# Replacements in a nanobody modelled against a Nitriliruptor sigma factor

The target was a sigma factor from Nitriliruptor: MSRQEDRNDELLIAVGAGDHQALTILYGHVAGIVYANILRALHDGSRADTVTEEAFFEVWRRASRFDPSRTPAVIWILDLAHQLAAEHNRYDDARAAARPQGPGGGPQEPDDGPKEPGDGRRTTSASV

The starting nanobody, numbered sequentially along its chain, was: EVQLVESGGGLVQAGGSLRLSCVASGITISGRNMAWYRQPPGNERDWVATILPDGTYYADSVKGRFTVSRDNAKNTLYLQMNSLEPEDTATYYCWDFESQIWGQGTLVTVSS

Structure prediction before any mutation:
């Protein structure tokens, strides 16, 4: 158990140093748990697939910020995936309800891994 | 509409125990990914523990001393803190991964 968590930490550090092979291995270790948890949140397999893929794209982009003394890699990645899932829900809510302001508005500052979900202001975050 | 309200903080002597509660409204916590964070005075928020449907994770500094759990009937997340040390002094926050909502925090002060 903890040996796998340590190895995922080392893999994520290597991803932050530009190691593509480390990302492939890390994906194999972690993508299943990410998908399962996002599926519970979204209740939609296609959307959970999309968010999981986007999460690992963002892992590649942000891994240099990962600090293993602060959080385990799996938690860091899972928090990032949930941030993306929340953006998907806000987009769908805005289209369906045409409501002015949702209760989950505004940036929040959890210090855990990936930073603000300001990506919700860019309408095509997934097309990068 | 989603609210998380932490309670159970206070002053405790080193070696003592406290149980923090986080009561949720506007969501049902069963099956959700939730976490505890803490912010020591003058420092950034640090991750403490996460509960997933399939397991729990702990920061090295609290492993073996702290236990995260939930009571689905009360819609409440708990943090049992044993063998408290002065370094555990912080404001403790509950976090819901899906809604991205923090609670307001509860202060824990551990004295020598």

All structures and effects on binding described here were inferred by computation, and none was observed experimentally.

## Y57H/F97Y

In the starting binder, Tyr57 of CDR2 lay against the target's Glu5, Val74 and Ile75, and Phe97 of CDR3 against the target's Ile75, Leu78, Asp79 and His82. Benchmarked against this parent, the Y57H/F97Y mutant ranked higher for predicted binding and became the new parent.

His57 kept target Ile75 and hydrogen-bonded to Glu5, while Tyr97 rested on target Asp79 and His82. The binder also shifted, bringing its Gln100 onto target Ala86. Polar rings may suit these acidic neighbours, but this mutant alone could not apportion the credit.

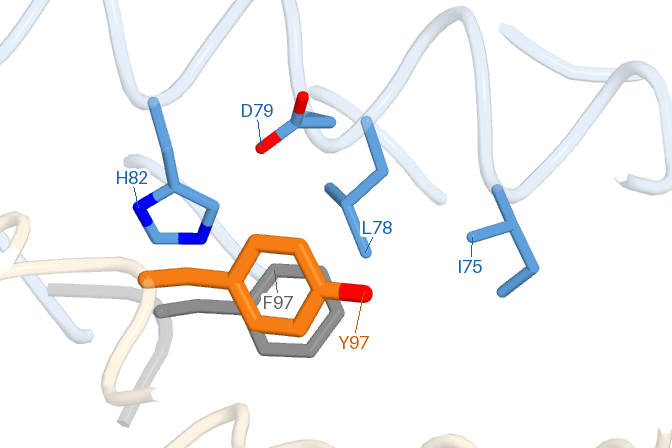
F97Y beside target Ile75, Leu78, Asp79 and His82, with the old side chain gray, the new one orange and target residues blue. In every panel, a dashed line is a polar contact in that particular model; a bond that most other predictions lack is treated as absent in the text.

## Y97F

This reversion removed the hydroxyl from the binder's Tyr97, beside target Asp79 and His82, and left His57 in place. In the prediction, the mutant seemed to bind far less strongly than the parent.

Phe97 regained target Ile75 and Leu78, but the binder moved, losing the packing of its Asn33 on target Asn37 and of its Pro53 on target Arg40. Tyrosine therefore mattered in its own right, perhaps because the hydroxyl favored a different seating of the ring.

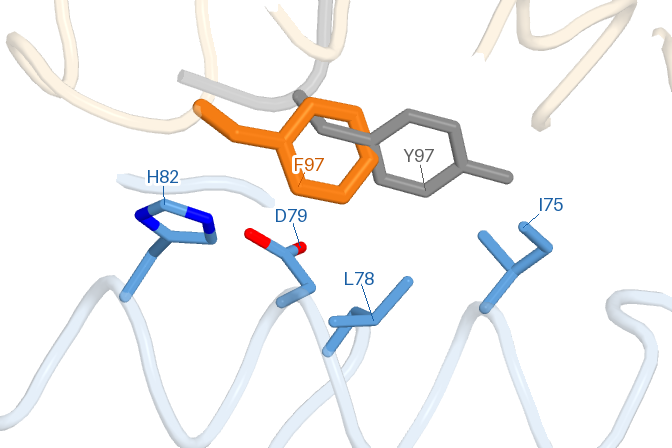
Y97F among target Ile75, Leu78, Asp79 and His82.

## T50I/Y97N

The binder's Thr50, a CDR2 residue touching target Ile75, became isoleucine, while Tyr97, on target Asp79 and His82, became asparagine. The pair was predicted to strongly disfavor complex formation.

No reliable binding arrangement emerged. Losing the aromatic ring or crowding target Ile75 could each have been responsible.

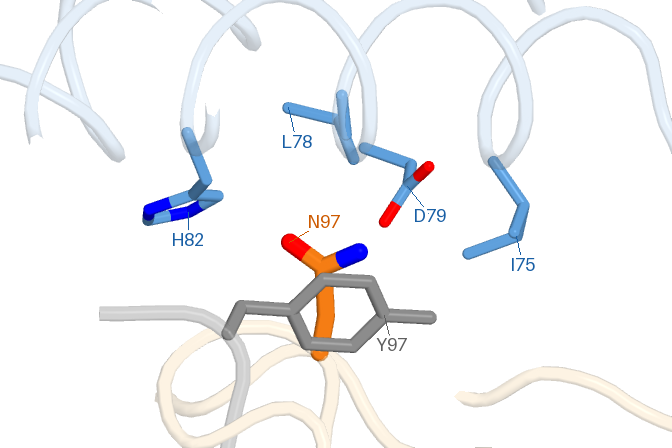
Y97N with target Ile75, Leu78, Asp79 and His82.

## E98A

Glu98 in CDR3, which leaned on target Ala41, was trimmed to alanine. Predicted binding after E98A remained comparable, and the parent was kept.

In a shifted complex, Ala98 only grazed target Ala41 and His82. The carboxylate apparently contributed little, as one might expect beside a methyl group.

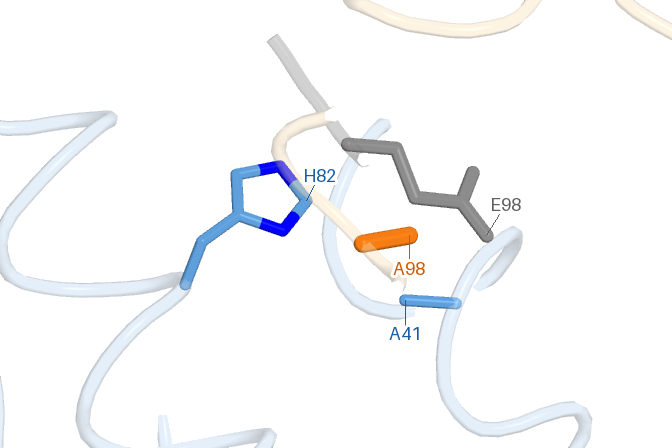
E98A near target Ala41 and His82.

## L52Q

Leu52 in CDR2 made a hydrophobic contact with target Leu78, and this replacement put an amide there. Set against the parent, the mutant ranked far lower for computed binding.

The binder could not be placed with confidence. A leucine partner offers an amide no side-chain hydrogen bonds, so burying glutamine was probably costly.

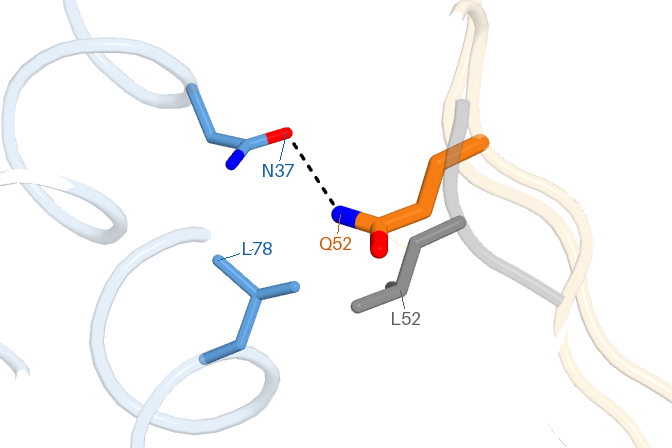
L52Q with target Asn37 and Leu78.

## L52V

Valine kept the binder's position 52 hydrophobic opposite target Leu78, but shortened it. The modelled mutant appeared to bind much less strongly than the parent.

The binder moved, and Val52 scarcely reached target Leu78. Together with the glutamine result, this suggested that the site needed reach as well as nonpolar character.

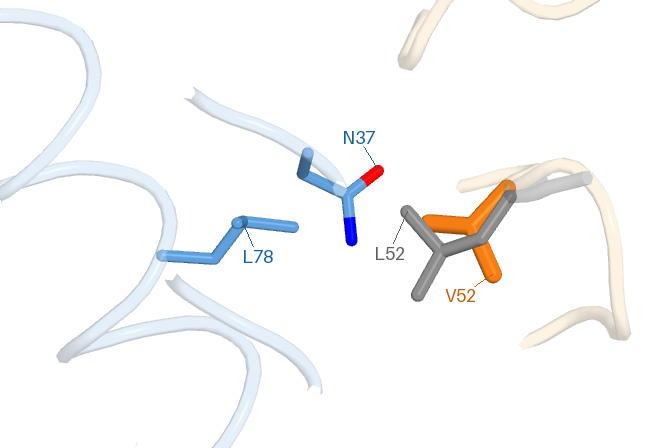
L52V with target Asn37 and Leu78.

## Q100R

Gln100 in CDR3, lying along target Gln83 and Ala86, was replaced by arginine. Q100R was predicted to favor complex formation and was carried forward.

As the binder resettled, Arg100 retained that packing and added a salt bridge to target Asp79 and a hydrogen bond to its backbone. The likely advantage was a long stem that could follow the helix while delivering a positive charge to the aspartate.

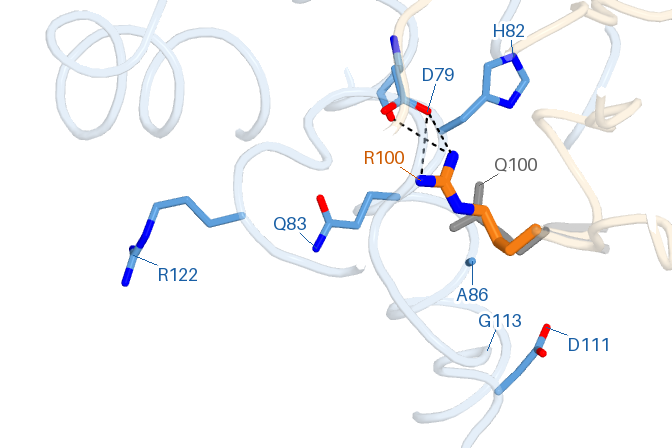
Q100R with nearby target residues, including Asp79, His82, Gln83 and Ala86.

## N33Q/Y97F

Asn33 in CDR1 hydrogen-bonded to target Asn37 and His82 and touched Leu78. It was lengthened to glutamine, while the binder's Tyr97, on target Asp79 and His82, became phenylalanine. Computed binding deteriorated sharply relative to the parent.

Gln33 held target Leu78 and His82 but lost Asn37, whereas Phe97 kept the tyrosine's partners. Either the lost hydrogen bond or the missing hydroxyl could have contributed.

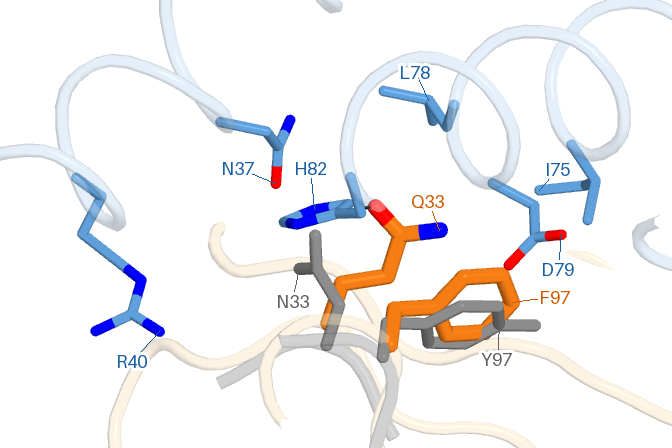
N33Q/Y97F with target Asn37, Arg40, Ile75, Leu78, Asp79 and His82.

## Y97F alongside Arg100

Here the binder's Tyr97, still against target Asp79 and His82, was the only residue replaced. Compared with the parent, the mutant ranked lower for predicted binding.

Phe97 kept those partners and added target Ile75 as the binder shifted, so extra hydrophobic contact again failed to compensate for the hydroxyl. The drop was milder than with N33Q/Y97F, suggesting that Gln33 had carried its own cost.

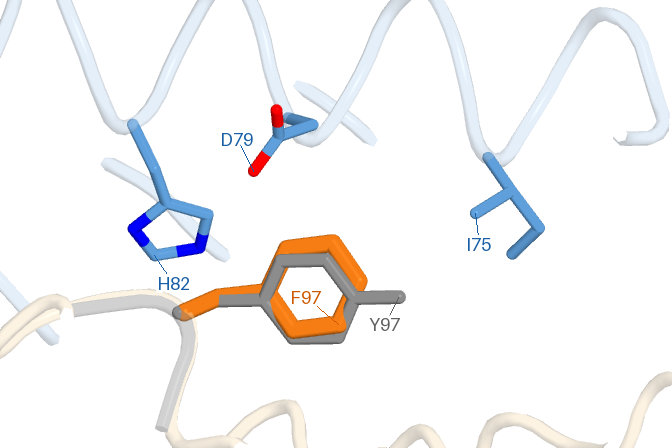
Y97F beside target Ile75, Asp79 and His82.

## L52D

The binder's Leu52, which in this parent only brushed target Leu78, became aspartate. By the calculation, L52D likely disfavored complex formation to a large degree.

No dependable complex was found. Light as the leucine contact had become, a short charged group was presumably hard to accommodate beside a nonpolar side chain.

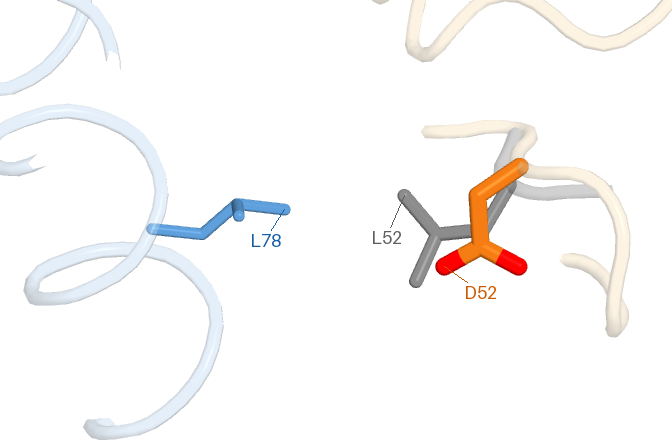
L52D, superimposed on the parent's pose, beside target Leu78.

## S99G/R100N

In CDR3, Ser99 had no persistent partner, while Arg100 paired with target Asp79 and lay along Gln83 and Ala86. After their replacement by glycine and asparagine, predicted binding deteriorated greatly.

The mutant had no well-defined position on the target. Asparagine lacks arginine's charge and reach, and glycine may have loosened the loop, but these effects could not be separated.

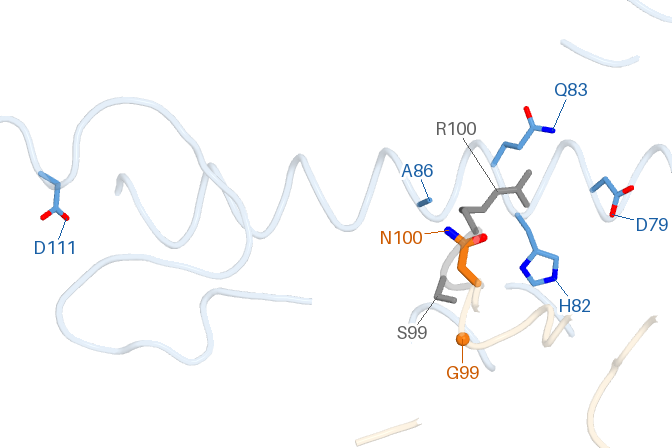
S99G/R100N with target residues including Asp79, His82, Gln83 and Ala86.

## R100W

Tryptophan put a large neutral ring where the binder's Arg100 had bridged to target Asp79. This mutant seemed, in the model, to bind far more weakly than the parent.

Trp100 kept only target Ala86. In the rearranged complex, the binder's His57 gained target Val74 and its Glu98 gained target Arg40. However, hydrogen bonds from binder Asn33 to target His82 and from binder Arg45 to target Arg70 disappeared, and Tyr97 left target Asp79. Bulk was apparently no substitute for the charge pair.

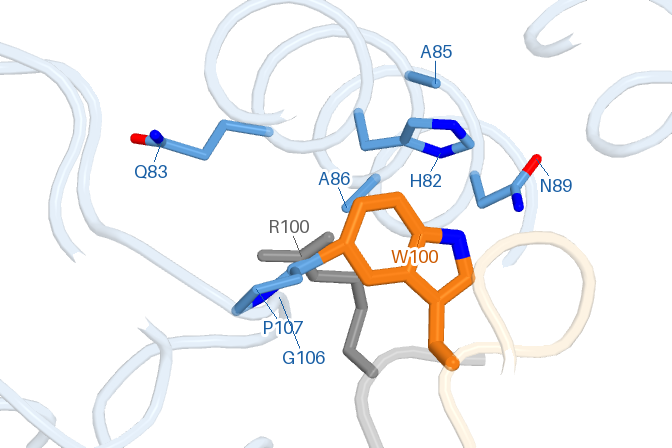
R100W with target residues including His82, Gln83, Ala85, Ala86 and Asn89.

## R100S

Serine removed both the charge that the binder's Arg100 offered target Asp79 and the stem that covered Gln83 and Ala86. Benchmarked against the parent, R100S ranked far lower for modelled binding.

No convincing placement was obtained. With binder Ser99 intact, losing arginine was enough for a large drop, supporting its role as an anchor.

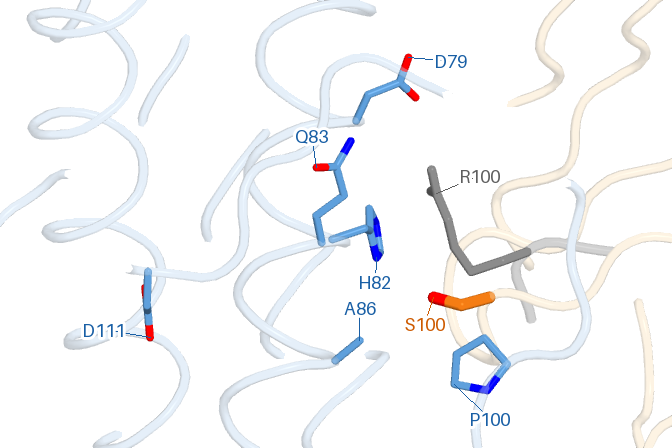
R100S with target residues including Asp79, His82, Gln83 and Ala86.

## G31N

Gly31 in CDR1, in glancing contact with target Arg40, was given an asparagine side chain. The mutant was predicted to bind about as strongly as the parent, which was retained.

Although the binder shifted, Asn31 still only skimmed target Arg40. There seemed to be room for the amide but little for it to do.

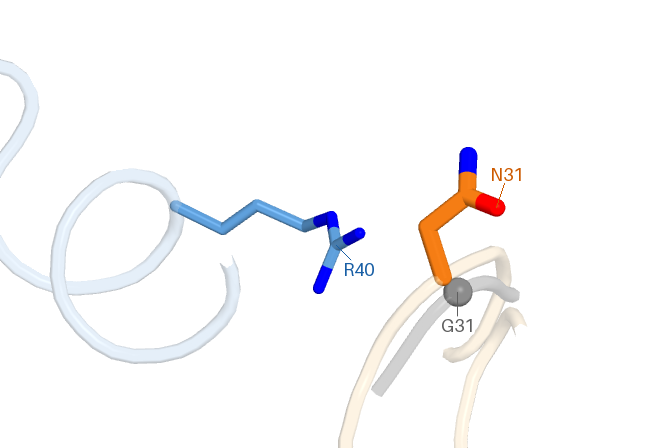
G31N near target Arg40.

## T50S/H57S

The binder's Thr50 and His57 both touched target Ile75, and His57 also hydrogen-bonded to target Glu5. Changing both to serine was computed to heavily disfavor complex formation.

In the shifted complex, Ser50 still met target Ile75, while Ser57 kept the bond to Glu5 but lost Ile75. Thinner packing around that isoleucine was a plausible cause, though neither replacement was tested alone.

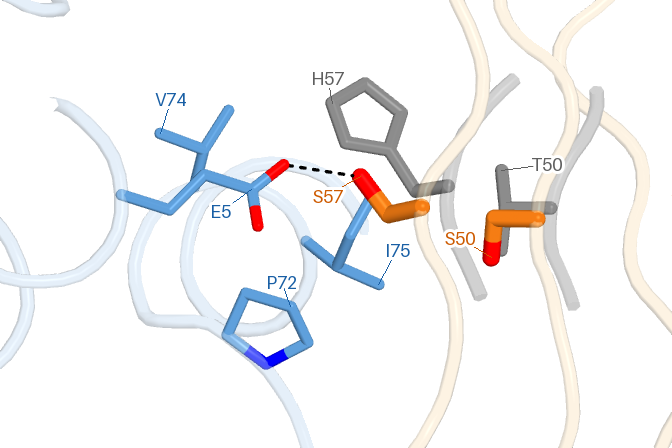
T50S/H57S with target Glu5, Pro72, Val74 and Ile75.

## S99N

Ser99 in CDR3, which made no lasting contact with the target, became asparagine. Modelled binding after S99N stayed comparable, and the replacement was not kept.

The binder moved, but Asn99 found no steady partner either, consistent with a position outside the working interface.

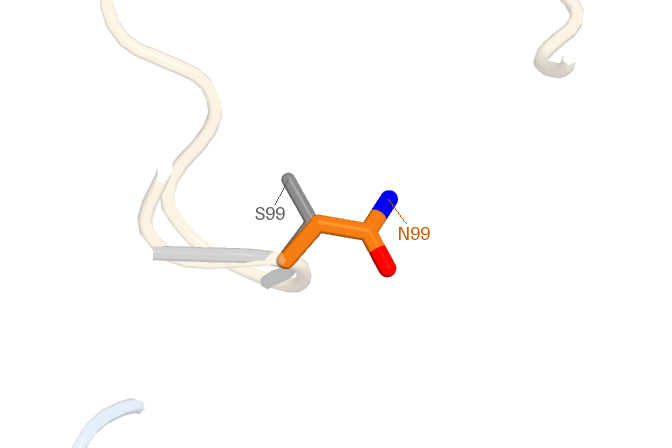
S99N, with no target residue close enough to be drawn.

## E98I

The binder's Glu98, against target Ala41, was exchanged for hydrophobic isoleucine. Relative to the parent, the mutant ranked lower for predicted binding.

Ile98 still touched target Ala41, and a shift added packing between binder Asn33 and target His82, so the contacts did not explain the loss. Since alanine had been tolerated, branching near the backbone may have been the difficulty.

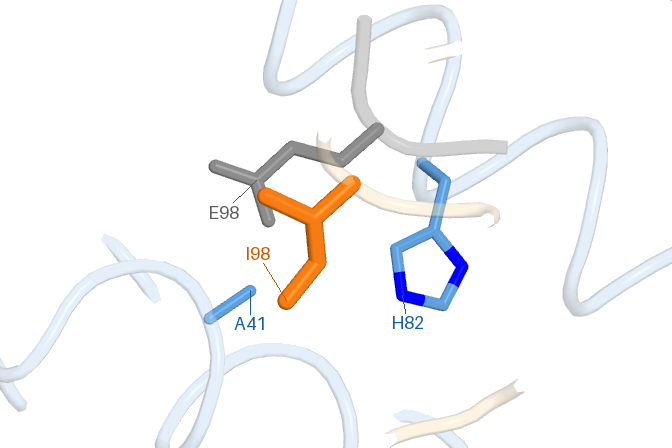
E98I near target Ala41 and His82.

## N33T

Threonine replaced the binder's Asn33, which hydrogen-bonded to target Asn37 and His82 and packed against Asn37 and Leu78. According to the prediction, N33T likely favored complex formation, and the mutant became the parent.

Thr33 kept only the hydrogen bond to target Asn37, so its own contacts did not account for the gain. The binder shifted, and a more compact side chain may have let the surrounding loops sit better.

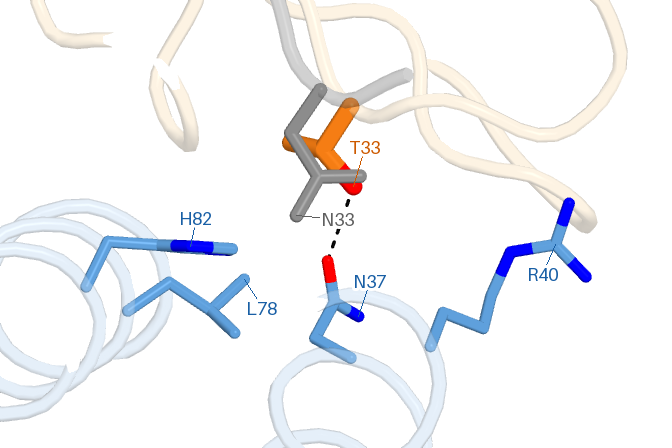
N33T with target Asn37, Arg40, Leu78 and His82.

## T33S

This replacement took the methyl group from the binder's Thr33, the hydrogen-bond partner of target Asn37. Expected binding remained comparable, and threonine stayed.

Ser33 preserved the bond despite a shift of the binder, suggesting that a short hydroxyl side chain sufficed.

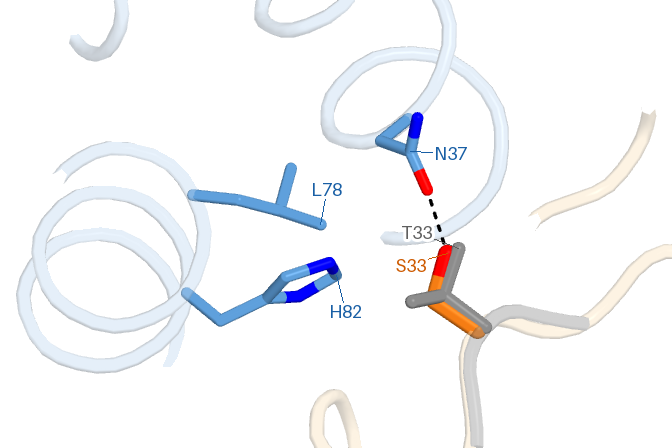
T33S with target Asn37, Leu78 and His82.

## N33T/Y57H/F97Y/Q100R

The best design overall combined these replacements and ranked far above the start for predicted binding: EVQLVESGGGLVQAGGSLRLSCVASGITISGRTMAWYRQPPGNERDWVATILPDGTHYADSVKGRFTVSRDNAKNTLYLQMNSLEPEDTATYYCWDYESRIWGQGTLVTVSS

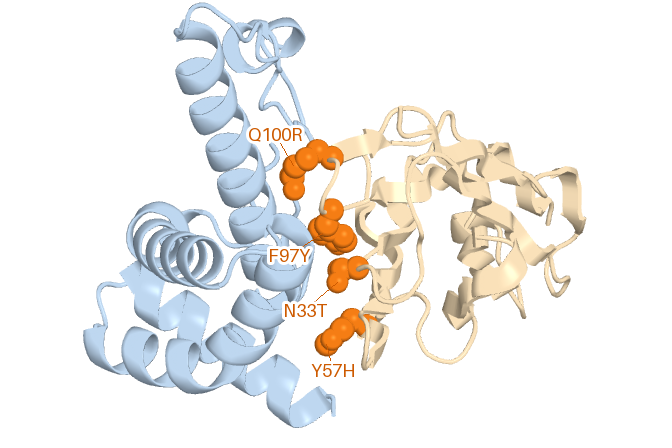
The whole final complex, with the target pale blue, the binder pale orange and the side chains changed by N33T/Y57H/F97Y/Q100R as orange spheres.

## What the target wanted from a binder

The final interface was confidently modelled, much of it along the target helix from Val74 to Ala86. There the predictions favored a long, positive arginine at binder position 100, paired with target Asp79, and tyrosine over phenylalanine at binder position 97, against target Ile75, Asp79 and His82. In CDR1 they favored threonine or serine at position 33, bonded to target Asn37.

In CDR2 they favored a full-length leucine at position 52, facing target Leu78. The binder's Thr50 and His57 covered target Ile75, with histidine also bonding to target Glu5, although their separate contributions remained unresolved.

Other contacts were never tested directly. The binder's framework held target Arg70 through salt bridges from Glu44 and Asp46 and a backbone hydrogen bond involving Arg45. Binder Trp47 covered target Thr71, Pro72 and Ile75, binder Lys63 paired with target Glu5, and binder Ser30 and Gly31 made backbone hydrogen bonds with target Arg40.

On the binder, the predictions tolerated asparagine at 31 or 99 and alanine at 98, without gain. They argued against shorter or polar residues at 52, isoleucine at 98, serines at both 50 and 57, and probably glutamine at 33, and they consistently favored keeping the hydroxyl of Tyr97 and the reach and charge of Arg100.